# A minibinder against the toxin RelE, substitution by substitution

A glutamate, set among hydrophobic side chains on one helix, was the most distinctive residue of this site on the addiction module toxin RelE. A second helical stretch and a short strand completed the surface offered to a 63-residue minibinder.

Target sequence: MARVIYSNAALADFERIIEFLLQQAPDSAQSALEQIRGAVTILESYPEIGRRVDGERRELVVRYGASGYVALYRFDPVHNVARILRIRHQREAGYRD

Starting binder: MTALERLEARLSAPRFIIVKSLLKDGGEPAAERIVSYLKNVLPEDDEASIRQLVAELQEEAAQ

Co-folded model of the target and the binder:
Amino acid sequence: MARVIYSNAALADFERIIEFLLQQAPDSAQSALEQIRGAVTILESYPEIGRRVDGERRELVVRYGASGYVALYRFDPVHNVARILRIRHQREAGYRD
Amino acid sequence: MTALERLEARLSAPRFIIVKSLLKDGGEPAAERIVSYLKNVLPEDDEASIRQLVAELQEEAAQ
Repeated sequence: MARVIYSNAALADFERIIEFLLQQAPDSAQSALEQIRGAVTILESYPEIGRRVDGERRELVVRYGASGYVALYRFDPVHNVARILRIRHQREAGYRD
Repeated sequence: MTALERLEARLSAPRFIIVKSLLKDGGEPAAERIVSYLKNVLPEDDEASIRQLVAELQEEAAQ
């Protein structure tokens, strides 16, 4: 099975998403995080399931109720590692720095 | 105080929620993810201190 690793940028994206939810829907913050983590574990078995967005990078869509999140990741078949690069809400224009 | 309670006092709520979520996986892969994360968000601590804290967190979670 592939290992799933979060980059520092992806973890910072998580922090931003959780902070927003704590302000807007605090009861949902932990549940949304768990849904995103649970969905990305599918990459352990199917690391190439995400939609290709360029040569090496893929996106995995994660639904949470009426909302959705997108995880940008790269699969390294040499080391059998799926690295989560960024996470955004579906309605965001892109990824933040 | 537990290791988890000491850590909660040092982290923002979003960061603490992330650590609690990572702790649910258990084992060495989970420990390495938590160490990597805490090295980034607790830059004042050296790696040995962070690894000790993570070991305590996992021991407490196993209770």

All structures and effects described here were computed, not measured.

## P14R

The P14R substitution was predicted to be about neutral for affinity. Pro14, on binder helix 2, lay against that glutamate, target Glu15, and its neighbours Ile18, Glu19 and Leu22. Arginine lost Leu22 but formed salt bridges to both glutamates, so charge pairing may have offset lost packing. The starting design remained the running best.

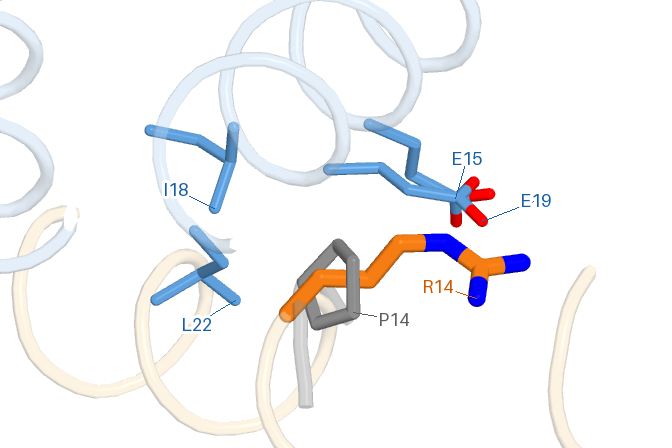
P14R, with the old side chain gray, the new one orange, and target Glu15, Ile18, Glu19 and Leu22 blue. Each close-up shows one of several predicted models, with close polar atoms joined by dashes; only those that persist from model to model count as bonds in the text.

## R15N

Checked in silico, R15N looked like a severe downgrade. Binder Arg15, on helix 2, had rested on target Glu15 and paired with its charge. With the shorter, neutral asparagine, the binder could not be placed reliably, which suggested that this pairing helped anchor it.

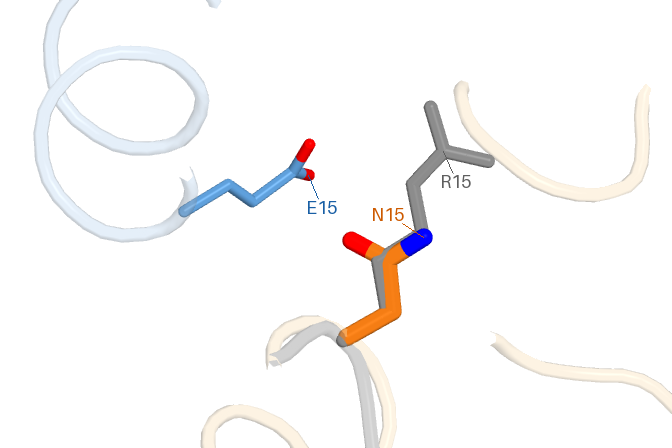
R15N laid onto the earlier pose, beside target Glu15.

## K24L and N40Q

Two changes were made, K24L and N40Q, and predicted binding hardly moved. On helix 2, Leu24 gave up the lysine's salt bridge to target Glu34. On helix 3, the longer Gln40 settled against target Asn8, which asparagine had only grazed. The effects may have been small or may have cancelled, and neither substitution was kept.

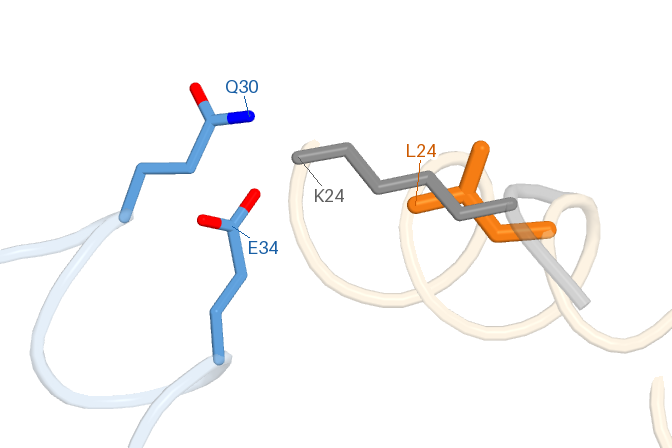
K24L near target Gln30 and Glu34.

## S21Y

Carrying S21Y, the binder was essentially unchanged in modelled binding. Ser21, on helix 2, touched target Leu33 and hydrogen-bonded to target Arg37. Tyrosine lay against both, reached target Phe14 and bonded to the Arg37 backbone, while binder Pro14 lost target Leu22. The ring fitted without clear benefit and was not retained.

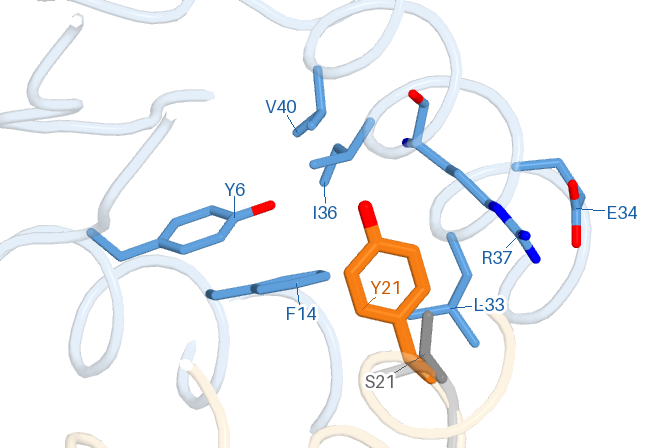
S21Y among target residues including Phe14, Leu33 and Arg37.

## I18K

For I18K, computed affinity showed a steep decline from the running best. Binder Ile18, midway along helix 2, had nestled against target Phe14, Glu15 and Ile18. Lysine left no dependable bound arrangement, probably because this largely hydrophobic spot was a poor home for a charge, even with a glutamate nearby.

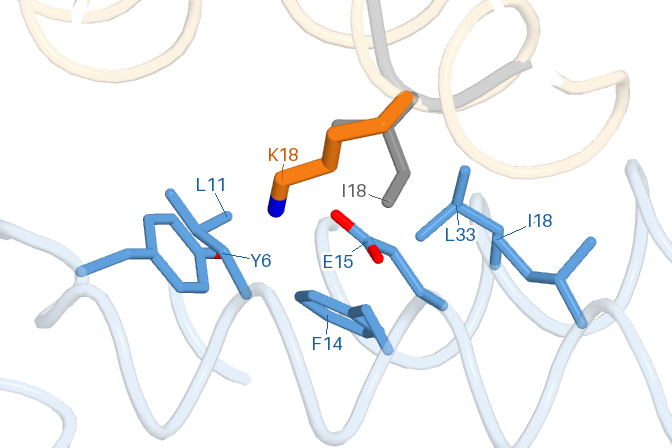
I18K laid onto the earlier pose, near target Phe14, Glu15 and Ile18.

## S21L

In the S21L variant, predicted binding was weaker than in the running best. Leucine touched target Tyr6, Phe14 and Arg37 but lost Leu33 and the hydrogen bonds to Arg37, and binder Ile17 came off target Leu22. Tyrosine had preserved both Leu33 and a polar link to Arg37, which may explain the difference.

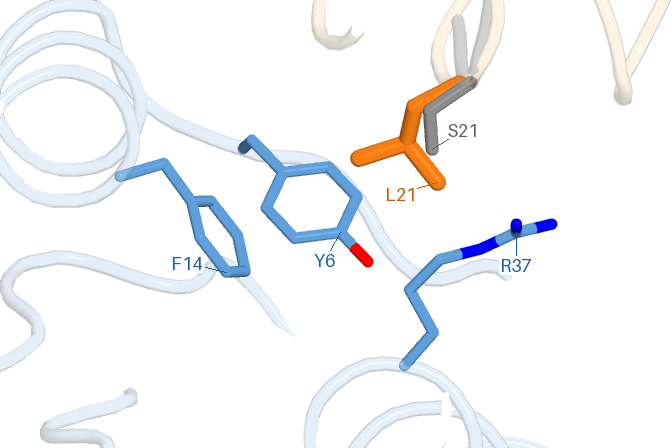
S21L with target Tyr6, Phe14 and Arg37, the old binder laid onto the new pose.

## Y37F

The Y37F substitution reduced predicted affinity. Binder Tyr37, on helix 3, leaned on target Leu11 and hydrogen-bonded to target Glu15. Phenylalanine kept the packing but lacked the hydroxyl, pointing to the hydrogen bond as the meaningful loss.

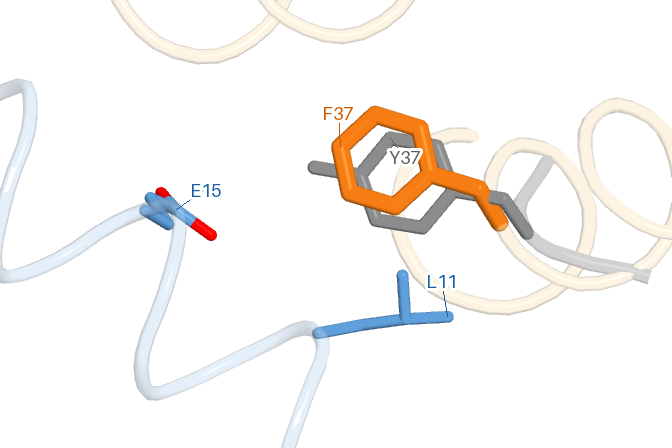
Y37F beside target Leu11 and Glu15.

## Y37W

Modelled next, Y37W looked like a downgrade. Tryptophan also held target Leu11 without bonding to Glu15, and a new salt bridge from binder Arg33 to target Glu44 did not compensate. An indole can donate a hydrogen bond, but apparently not from where tyrosine's hydroxyl sat.

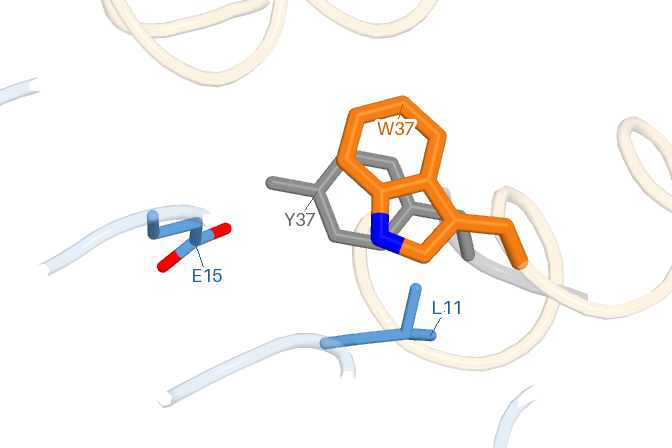
Y37W beside target Leu11 and Glu15.

## R15A and S21R

R15A and S21R were introduced together, and the computed outcome was a decline in binding. The binder adopted a different pose: Ala15 lacked the salt bridge to target Glu15 and merely brushed Arg37, while Arg21 left target Leu33 and Arg37 for Ile18, Leu22 and a salt bridge with Glu19. Neither substitution could be blamed alone.

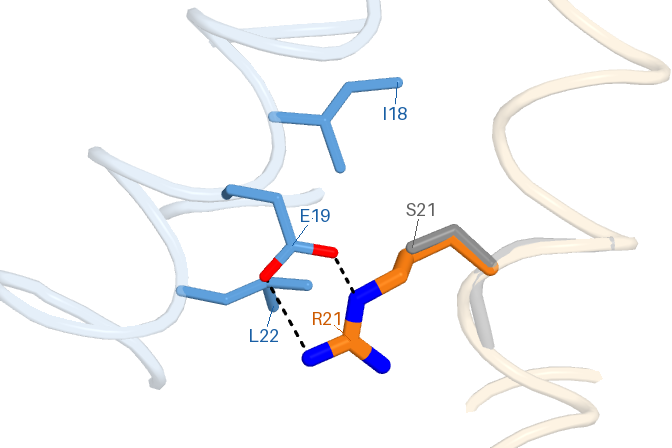
S21R with target Ile18, Glu19 and Leu22, the old binder laid onto the new pose.

## V41A

With V41A, the binder was impaired in predicted binding. Val41, on helix 3, only skimmed target Glu15, and alanine made no consistent contact. So small a change in contacts did not explain the result.

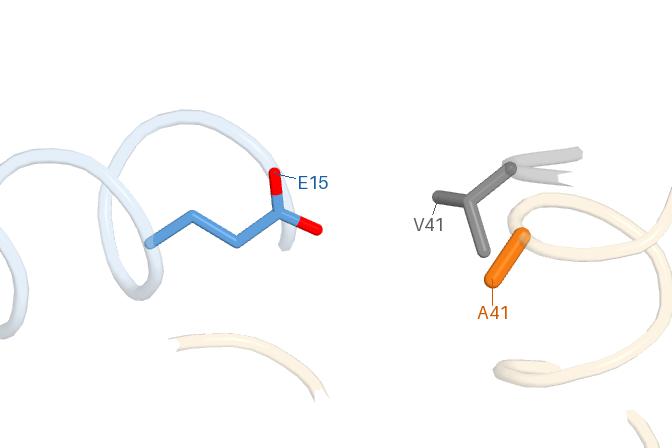
V41A near target Glu15.

## D25S

Expected affinity for D25S fell below that of the running best. Binder Asp25, on helix 2, had formed a salt bridge with target Arg37. Serine managed a hydrogen bond instead, presumably a poor replacement for a full negative charge.

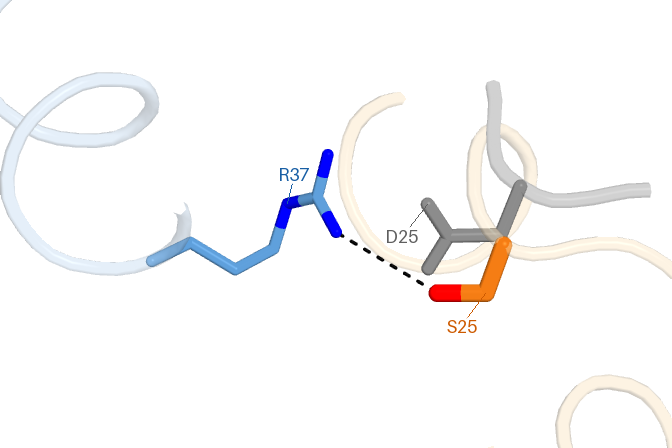
D25S beside target Arg37.

## I18V and V41I

In the variant combining I18V and V41I, modelled binding was stronger than in the running best. The smaller Val18 kept target Phe14 and Glu15 but no longer reached target Ile18. Ile41 still only grazed Glu15, and binder Ser21 lost a hydrogen bond to target Arg37. These contacts did not account for the gain, and neither substitution was tested alone. Both were carried forward.

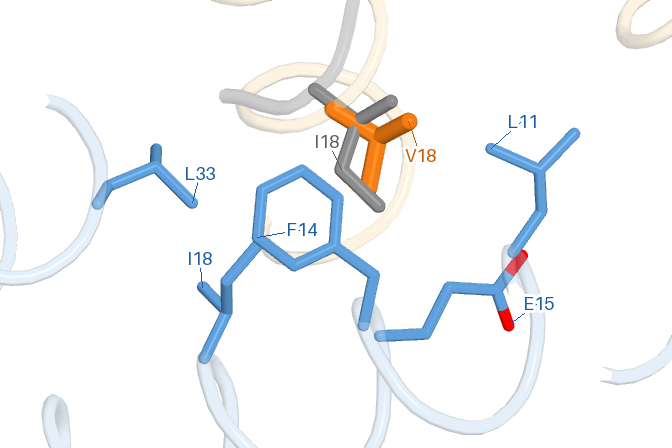
I18V among target residues including Phe14, Glu15 and Ile18.

## R33H

The R33H substitution greatly enhanced predicted affinity. Binder Arg33, on helix 3, had lain on Tyr6 of the target strand and bonded to the backbone of Val4. Histidine packed against Ile5 and bonded to the Tyr6 backbone instead. Binder Ser21 also regained its bond to target Arg37, and binder Leu22 met target Leu11, so the compact ring may have let the whole binder seat better. His33 joined the running best.

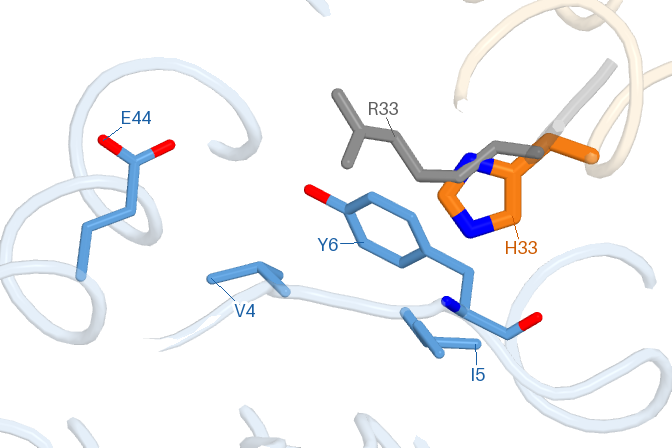
R33H with target Val4, Ile5, Tyr6 and Glu44.

## L22F

In silico, L22F looked like an upgrade. Binder Leu22, on helix 2, had touched only target Leu11, whereas phenylalanine spanned Tyr6, Leu11 and Arg37. Its broad ring plausibly filled the space between the target's strand and helices. Binder Ser36 also gained a hydrogen bond to target Asn8, and Phe22 was kept.

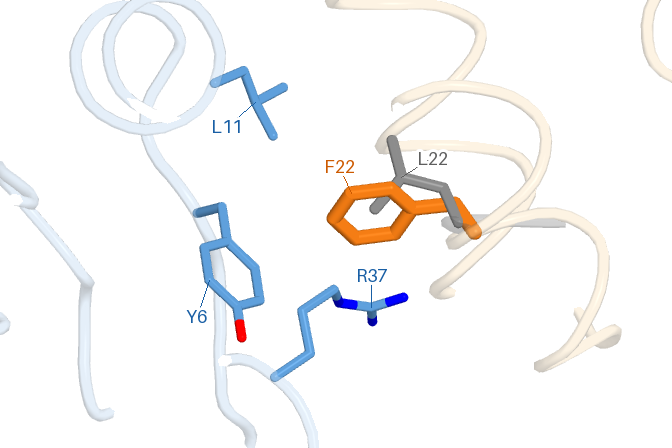
L22F with target Tyr6, Leu11 and Arg37.

## I17K and D25W

The binder received I17K and D25W, and predicted binding dropped sharply. On helix 2, Ile17 had covered target Ile18 and Leu22, while Asp25 paired with target Arg37. No trustworthy pose emerged. Putting a charge on a hydrophobic patch, replacing a salt bridge with bulk, or both could have been responsible.

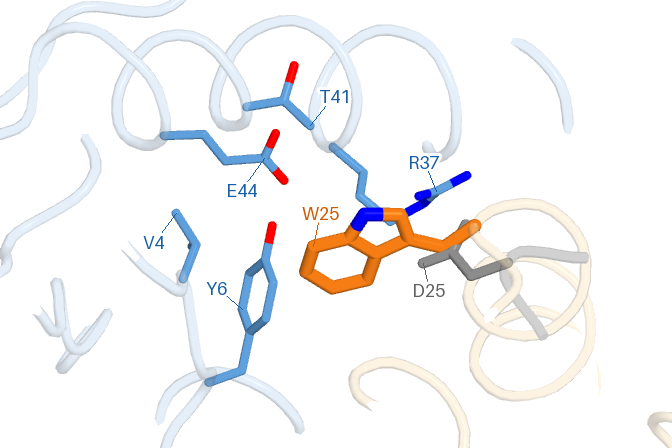
D25W near target residues including Tyr6, Arg37 and Thr41.

## S21D

Bearing S21D, the binder roughly matched the running best in computed binding. Aspartate kept target Leu33 and the backbone hydrogen bond to Arg37, and formed a salt bridge with that arginine. It also sat near target Glu34, whose like charge may have cancelled the benefit. Serine stayed.

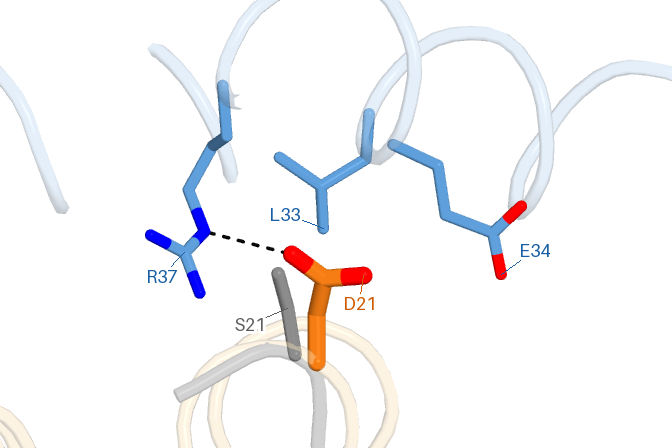
S21D with target Leu33, Glu34 and Arg37.

## P14R on the updated binder

Predicted affinity for P14R this time fell far below the running best. Arginine again lost target Leu22, but now formed a salt bridge with Glu15 alone, without Glu19. Binder Val18 also lost target Phe14, and new contacts elsewhere, including binder Ile17 on target Gln30, did not make up for it. The trade of packing for charge apparently no longer balanced in this background.

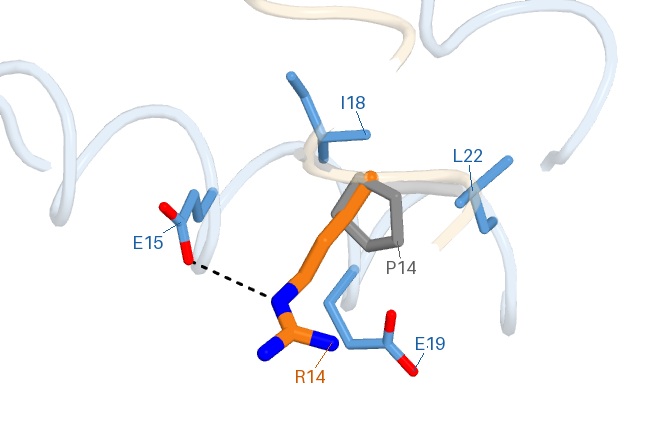
P14R with target Glu15, Ile18, Glu19 and Leu22.

## The resulting design

The best design carried I18V, L22F, R33H and V41I. It had a confidently modelled interface and was predicted to bind far better than the start.

Final sequence: MTALERLEARLSAPRFIVVKSFLKDGGEPAAEHIVSYLKNILPEDDEASIRQLVAELQEEAAQ

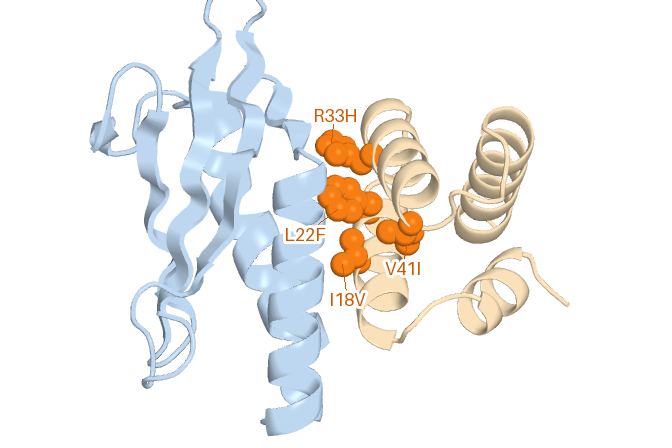
The final complex, with the target pale blue, the binder pale orange and the substituted side chains as orange spheres.

## What RelE wanted from a binder

The predictions favored a hydrophobic centre on binder helix 2: Pro14 and Ile17 over target Ile18 and Leu22, a branched aliphatic residue at 18 against target Phe14, and an aromatic ring at 22 reaching target Tyr6, Leu11 and Arg37. On helix 3, they favored histidine at 33 against the target strand.

Around that centre, they favored specific polar partners: Arg15 and the Tyr37 hydroxyl for target Glu15, and Asp25 for target Arg37. Position 21 accepted serine, tyrosine or aspartate, all of which kept target Leu33 and a polar link to Arg37. The salt bridge from Lys24 seemed dispensable, at least alongside N40Q.

The predictions disfavored removing the partners of Glu15 or Arg37, as well as lysine at 18, leucine at 21 and alanine at 41. Arginine at 14 was harmless in the starting design but costly later, so a tolerated substitution deserved rechecking once the interface had changed.